# Shaping a minibinder against a DUF4242 protein

The target is a DUF4242 domain-containing protein from Bacteroidota.

Target sequence, possibly one domain of the protein: MFVIAHHFIQQPEEFWAAAQQGSASLPSHLKIHSVFPSRDMRTGTCVWEAASVNDVQSYLDEKMSSMAKNVCYEVNDTMALGLPQKTMEAAATAG

Starting binder: MAYNVPFPSPAVRRAFEESAPKMTRYMRRLRENGGEVDADEETRRLYAANAIAFRNYFEALRRS

In silico complex, binder last:
């Protein structure tokens, strides 16, 4: 499933350093598809792929909760637009 | 950076090594100027350098 993580960052320097280092060694059950930091680096939104919301939330709580509030929720795959490729979403727009 | 980070590929390692110092410089500049993203030409220069390297890192990671 796809999981949205919203980050409300109290300590931007520590958060992004830890996030970038952690992303290089993610557990095999977690994938990051998209990373959308704000221009001032004080907020961010990421799209994850995982087996559950709790897999993402618990990872972020363990690694990042001292630096940011991290709010995770499941994406509604049937109604969402612009999700990362599961091999099918781009095929319908051959122009 | 930590020399023992287990990167998924050499390409991801190279992109990390280009990105991490630029991100650090940009965020330190923001701290020094009170978080003003358009404070001066140096802030905009550091933003631009970081934006390229940060994007390259996550694109390399996503492909791995």
């Amino acid at each position: 499933m796809f999981v949205i993580a919203h980050h409300f960052i109290q300590q931007p320097e520590e958060f992004w350093a830890a996030a970038q280092q952690g992303s290089a060694s993610l557990p095999s059950h977690l994938k990051i598809h998209s990373v959308f930091p704000s221009r001032d680096m004080r907020t961010g939104t990421c799209v994850w792929e995982a087996a559950s919301v709790n897999d993402v939330q618990s990872y972020l709580d363990e690694k990042m909760s001292s630096m940011a509030k991290n709010v995770c929720y499941e994406v509604n795959d049937t109604m969402a637009l612009g999700l990362p490729q599961k091999t099918m979403e781009a095929a319908a727009t051959a122009g | 950076m930590a020399y023992n980070v287990p990167f998924p590929s050499p390409a991801v390692r190279r992109a990390f090594e280009e990105s991490a110092p630029k991100m650090t410089r940009y965020m330190r500049r923001l701290r020094e100027n009170g978080g003003e993203v358009d404070a001066d030409e140096e802030t905009r220069r550091l933003y631009a350098a970081n934006a390229i390297a940060f994007r390259n890192y996550f694109e390399a990671l996503r492909r791995s």

Nothing here is measured in a lab: the structures are predictions, and each effect is judged from the computed interface.

## The surface around target Q20 and A24

What happens with Y57->R, when this tyrosine on the binder's second helix rests against target Q20 and hydrogen-bonds to target S23 and the backbone of Q20 and A24? The substitution is predicted to weaken binding, and no reliable bound arrangement emerges. Arginine can donate hydrogen bonds, but probably cannot replace a rigid ring that packs while positioning a hydroxyl. The starting design remains the template, the best design so far on which each round builds.

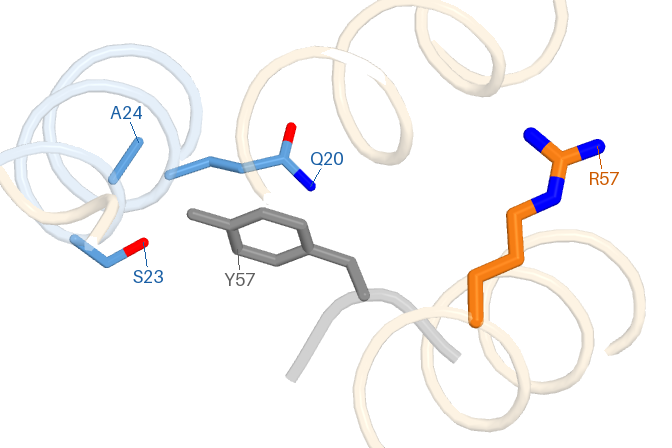
Y57->R laid onto the earlier pose near target Q20, S23 and A24, with the old side chain gray, the new one orange and target residues blue. Dashes in these pictures mark polar contacts in a single prediction; the text follows the consensus of the predictions, so the two can differ.

How about F16->W + V37->A + L61->Q, where binder F16 touches target Q20 and Q21, loop residue V37 touches target R39 and D40, and L61 touches target S23? The calculation disfavors the combination. The binder's placement becomes uncertain, and the larger ring, shorter loop side chain and added polarity could each be responsible.

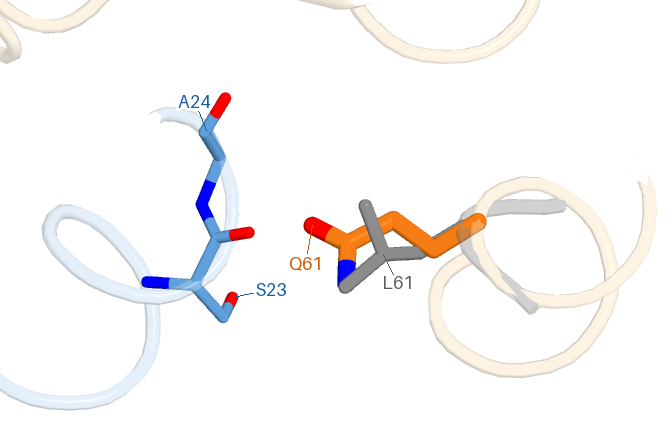
L61->Q laid onto the earlier pose, beside target S23 and A24.

Binder V5, in the opening loop, only grazes target Q21 and A24. What does V5->I do? It is predicted to strengthen binding and enters the template. Isoleucine settles against both residues, suggesting that one extra carbon closes a small gap.

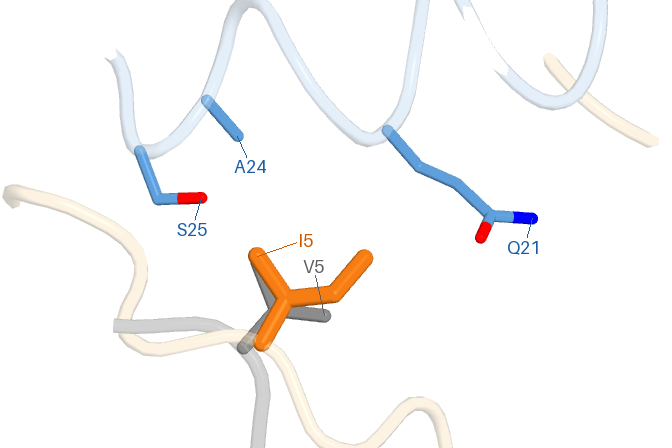
V5->I with target Q21, A24 and S25.

What follows from P6->F + V37->G + F58->L, given that binder P6 lies against target S25, V37 against target R39 and D40, and F58 against target S23 and V35? This round scores far below the template, with no convincing docked structure. Losing proline and gaining glycine may loosen the loops, and leucine offers less surface than phenylalanine, but these effects cannot be separated.

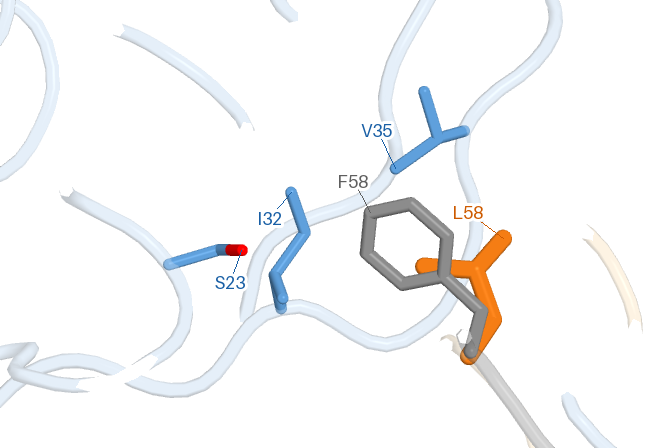
F58->L with target S23, I32 and V35.

What about M1->Q + Y3->M + T24->A, where binder Y3 brushes target Q21, while M1 at the tip and T24 in the first helix make no lasting contact? The set is expected to help, and all three join the template. None of the new residues steadily touches the target, so contacts do not explain the gain. Alanine may stabilize the helix, but no single substitution can take the credit.

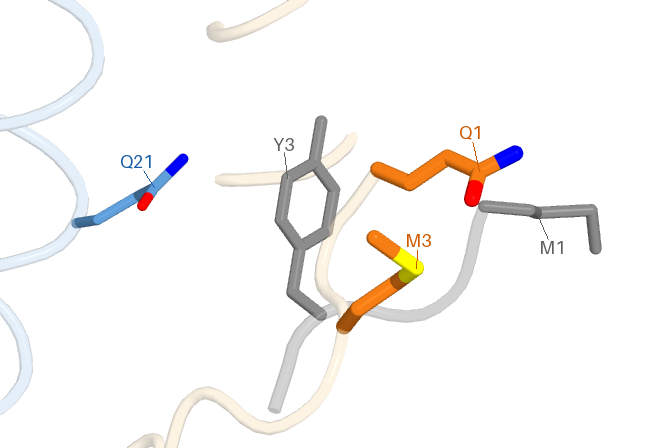
Y3->M and M1->Q with target Q21.

## The helices facing target W16, Q20 and V35

The ring of binder F54, on the second helix, sits against target W16, V35 and P37. How does F54->M fare? It is expected to reduce affinity. Methionine contacts target Q20 instead of that nonpolar patch, and binder F58 loses target S23. A flexible chain, although hydrophobic, seems a poor stand-in for a broad ring.

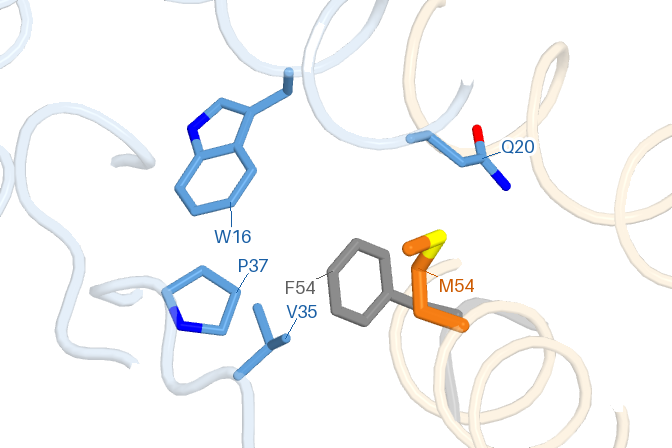
F54->M among target W16, Q20, V35 and P37.

Binder S19 hydrogen-bonds to target Q20, M27 nestles among target P12, E13, W16 and M41, and binder L61 meets target S23. Where does S19->N + M27->I + L61->T lead? It is strongly disfavored by the calculation, and the complex cannot be modelled with confidence. Isoleucine and threonine branch close to the backbone and asparagine is a poor helix former, so both fit and helix stability may suffer.

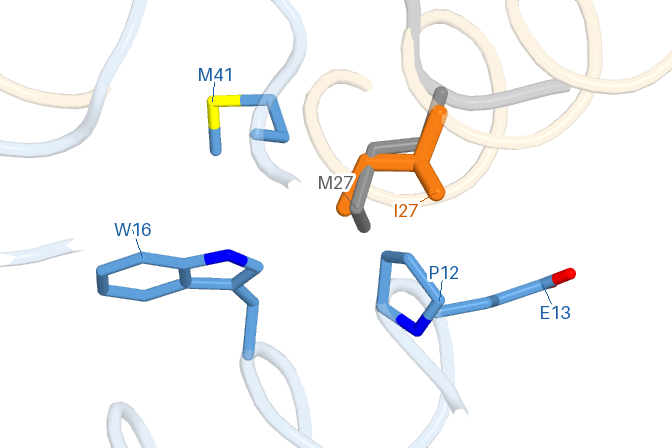
M27->I among target P12, E13, W16 and M41.

What if F58->D puts a charge where the binder's ring covers target S23 and V35? Binding is predicted to weaken greatly. Aspartate makes no stable contact, binder F54 trades target W16 and V35 for Q20, and binder M23 loses target M41. A carboxylate is costly to bury beside valine, and the ring probably also keeps its neighbors seated.

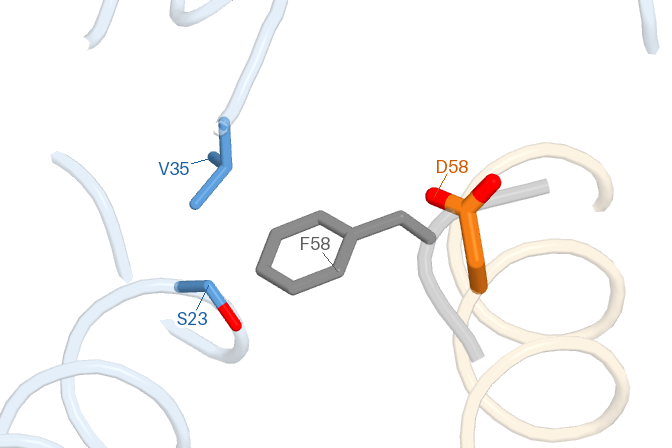
F58->D beside target S23 and V35.

Does S19->A, which swaps the binder serine hydrogen-bonded to target Q20 for a better helix former, help or hurt? It is expected to hurt badly. Alanine scarcely reaches Q20. Since the two side chains differ only by a hydroxyl, that hydrogen bond appears to be worth much more than any gain in helix stability.

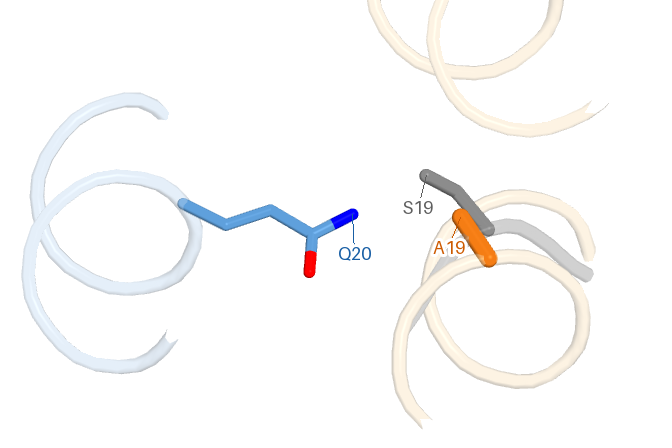
S19->A beside target Q20.

One turn along the first helix, binder M23 spans target W16, Q20 and M41. What comes of M23->V? The variant scores far below the template. Valine only skims those residues, which suggests that this position needs methionine's reach as well as its nonpolar character.

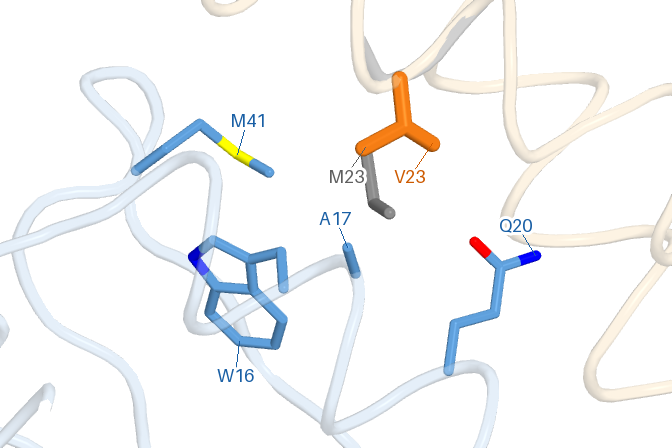
M23->V with target W16, A17, Q20 and M41.

## The opening loop beside target Q21

In the current template, binder I5 leans on target Q21. How does I5->R, longer and charged, compare? A large reduction in affinity is expected. Arginine makes only glancing contact with target Q21 and S25, and binder P6 comes away from S25. Taken with valine and isoleucine, this suggests that compact nonpolar bulk matters here more than length alone.

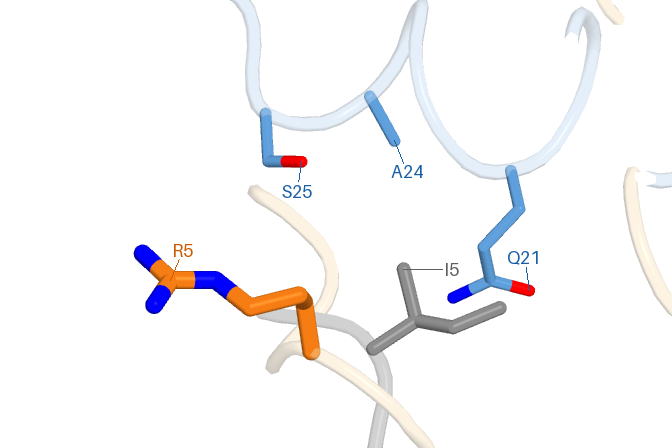
I5->R with target Q21, A24 and S25.

## The patch around target W16 and M41, and its rim

What is the effect of M27->F, placing a ring where the binder's methionine meets target P12, E13, W16 and M41? The calculation heavily disfavors it. Phenylalanine keeps the other partners but loses W16. Binder M23 also loses target Q20, binder F58 exchanges target S23 for Q20, and binder F54 gains target M41. The rigid ring may be too bulky, shifting how both helices sit.

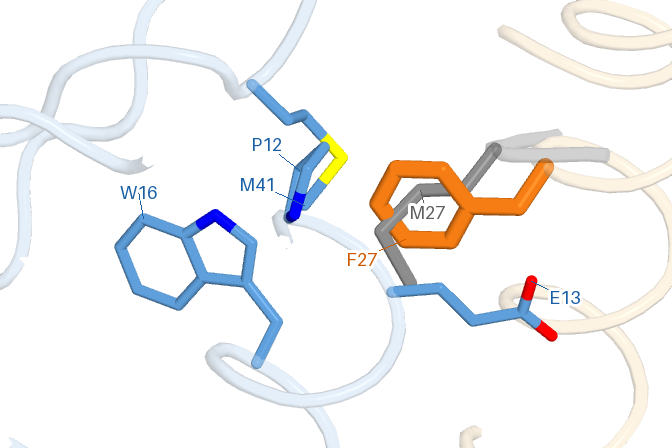
M27->F among target P12, E13, W16 and M41.

And F16->L + S19->K + F58->H, which alters the binder's ring on target Q20 and Q21, its hydrogen bond to Q20, and its ring on target S23 and V35? This is predicted to weaken binding sharply, leaving no trustworthy placement. Lysine is probably too long to mimic serine, leucine is smaller than phenylalanine, and histidine is more polar. Any of these could contribute.

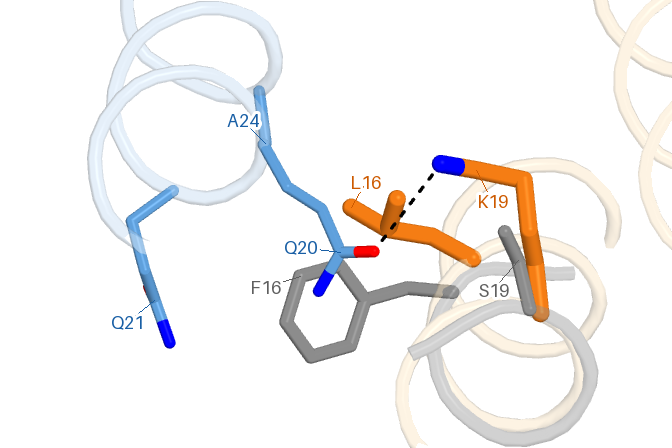
F16->L and S19->K with target Q20, Q21 and A24.

How does a branched side chain do in F54->L, replacing the binder ring that lies on target W16, V35 and P37? It scores below the template. Leucine leaves that patch and merely brushes target Q20, while binder F58 loses target S23. The resemblance to methionine's result supports a preference for aromatic shape here.

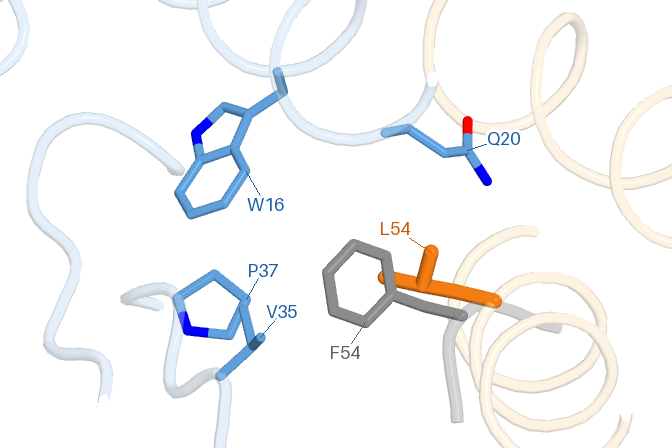
F54->L among target W16, Q20, V35 and P37.

Binder R31 and D38 form salt bridges with target E13 and R39, respectively, and binder L61 touches target S23. What should we expect of R31->L + D38->N + L61->F? It is expected to hurt considerably, and the binder finds no well-defined position. Removing both charge pairs is a plausible cause, though crowding by the new ring cannot be excluded.

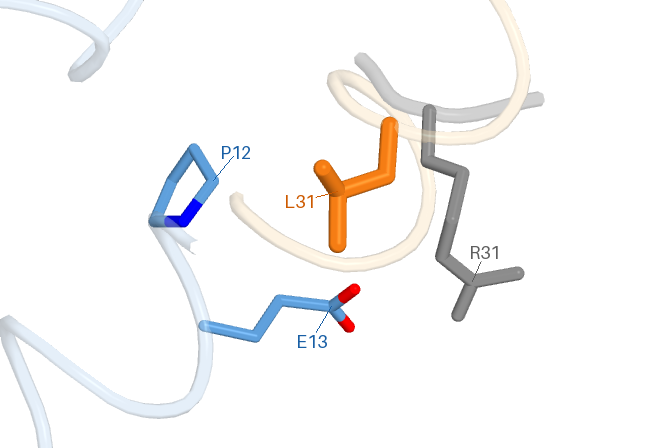
R31->L laid onto the earlier pose, near target P12 and E13.

What does M27->L do at the binder position surrounded by target P12, E13, W16 and M41? It is predicted to strengthen binding greatly and is carried into the template. Leucine keeps all those partners, and binder F54 gains target M41. Phenylalanine at position 27 brings that gain too, but gives up W16 and contacts elsewhere. Leucine probably fits without such disruption, and has less flexibility to lose on binding than methionine.

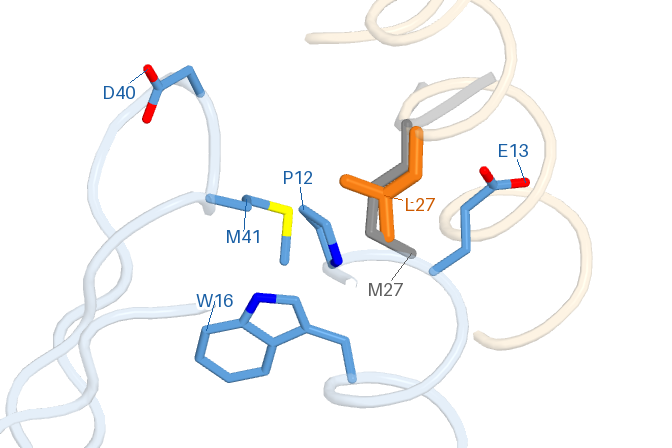
M27->L among target P12, E13, W16, D40 and M41.

Binder F16, on the first helix, lies across target Q20 and Q21. What happens with F16->L alone? It scores far below the new template. Leucine retains Q20 but loses Q21, and binder I5, P6 and F7 lose target Q21, S25 and A24, respectively. The ring seems to brace the opening loop against the target as well as making its own contacts.

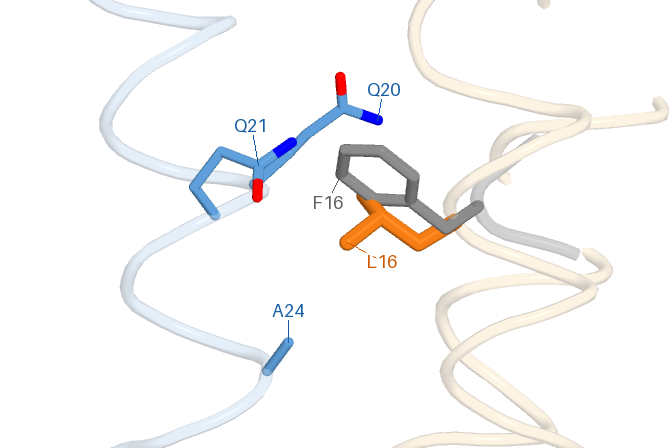
F16->L with target Q20, Q21 and A24.

With binder F54 now touching target W16, V35, P37 and M41, how does F54->R turn out? It is expected to reduce affinity steeply. Arginine hydrogen-bonds to target Q20 but abandons the nonpolar patch. Binder M23 and Y26 both lose target M41, and Y26 loses its hydrogen bond to the backbone of target R39. The new polar contact apparently cannot repay so much lost packing.

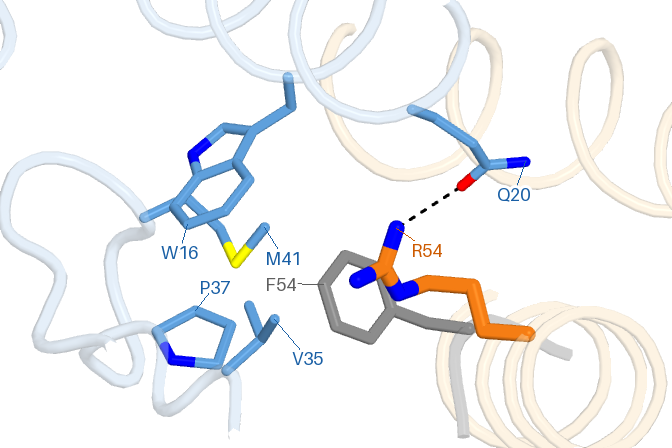
F54->R among target W16, Q20, V35, P37 and M41.

What of M23->F + Y47->D + R62->E, where binder M23 contacts target W16, Q20 and M41, binder Y47 rests on target R39, and binder R62 grazes target H33? The calculation strongly disfavors this round and yields no dependable complex. Aspartate could in principle pair with R39, but lost tyrosine packing, crowding at position 23 or the charge reversal may outweigh that.

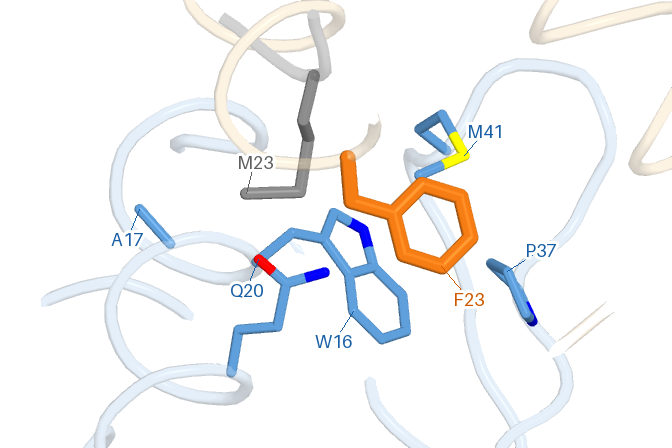
M23->F with target W16, A17, Q20, P37 and M41.

## The interface as a whole

The best design carries M1->Q + Y3->M + V5->I + T24->A + M27->L. It scores far above the starting design, and its interface is predicted with confidence.

Final binder: QAMNIPFPSPAVRRAFEESAPKMARYLRRLRENGGEVDADEETRRLYAANAIAFRNYFEALRRS

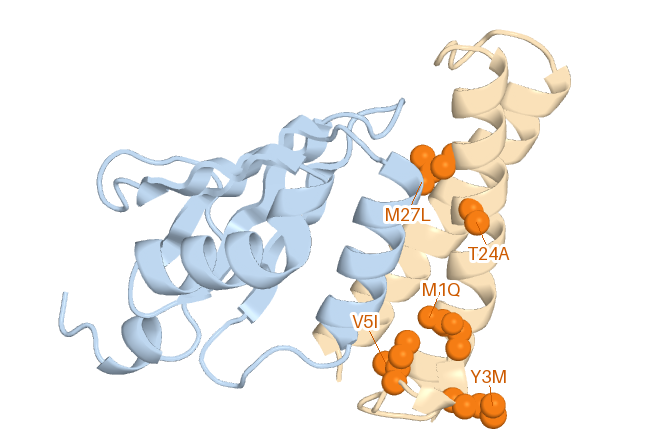
The final complex, with the target pale blue, the binder pale orange and side chains that differ from the start as orange spheres.

So what does this target want? At the center, the predictions favor closely fitted nonpolar side chains around target W16 and M41: leucine at binder position 27, a long methionine at 23 and phenylalanine at 54, with binder F58 beside it on target S23 and V35. Along target Q20 to S25, they favor the hydroxyls of binder S19 and Y57, the ring of F16 and isoleucine at position 5. The salt bridges from binder R31 and D38 look worth keeping, although neither is tested alone.

The predictions argue against charge at binder positions 5, 54, 57 and 58, against shortening M23 or putting a ring at 27, and against trading the rings of F16 and F54 for aliphatic chains.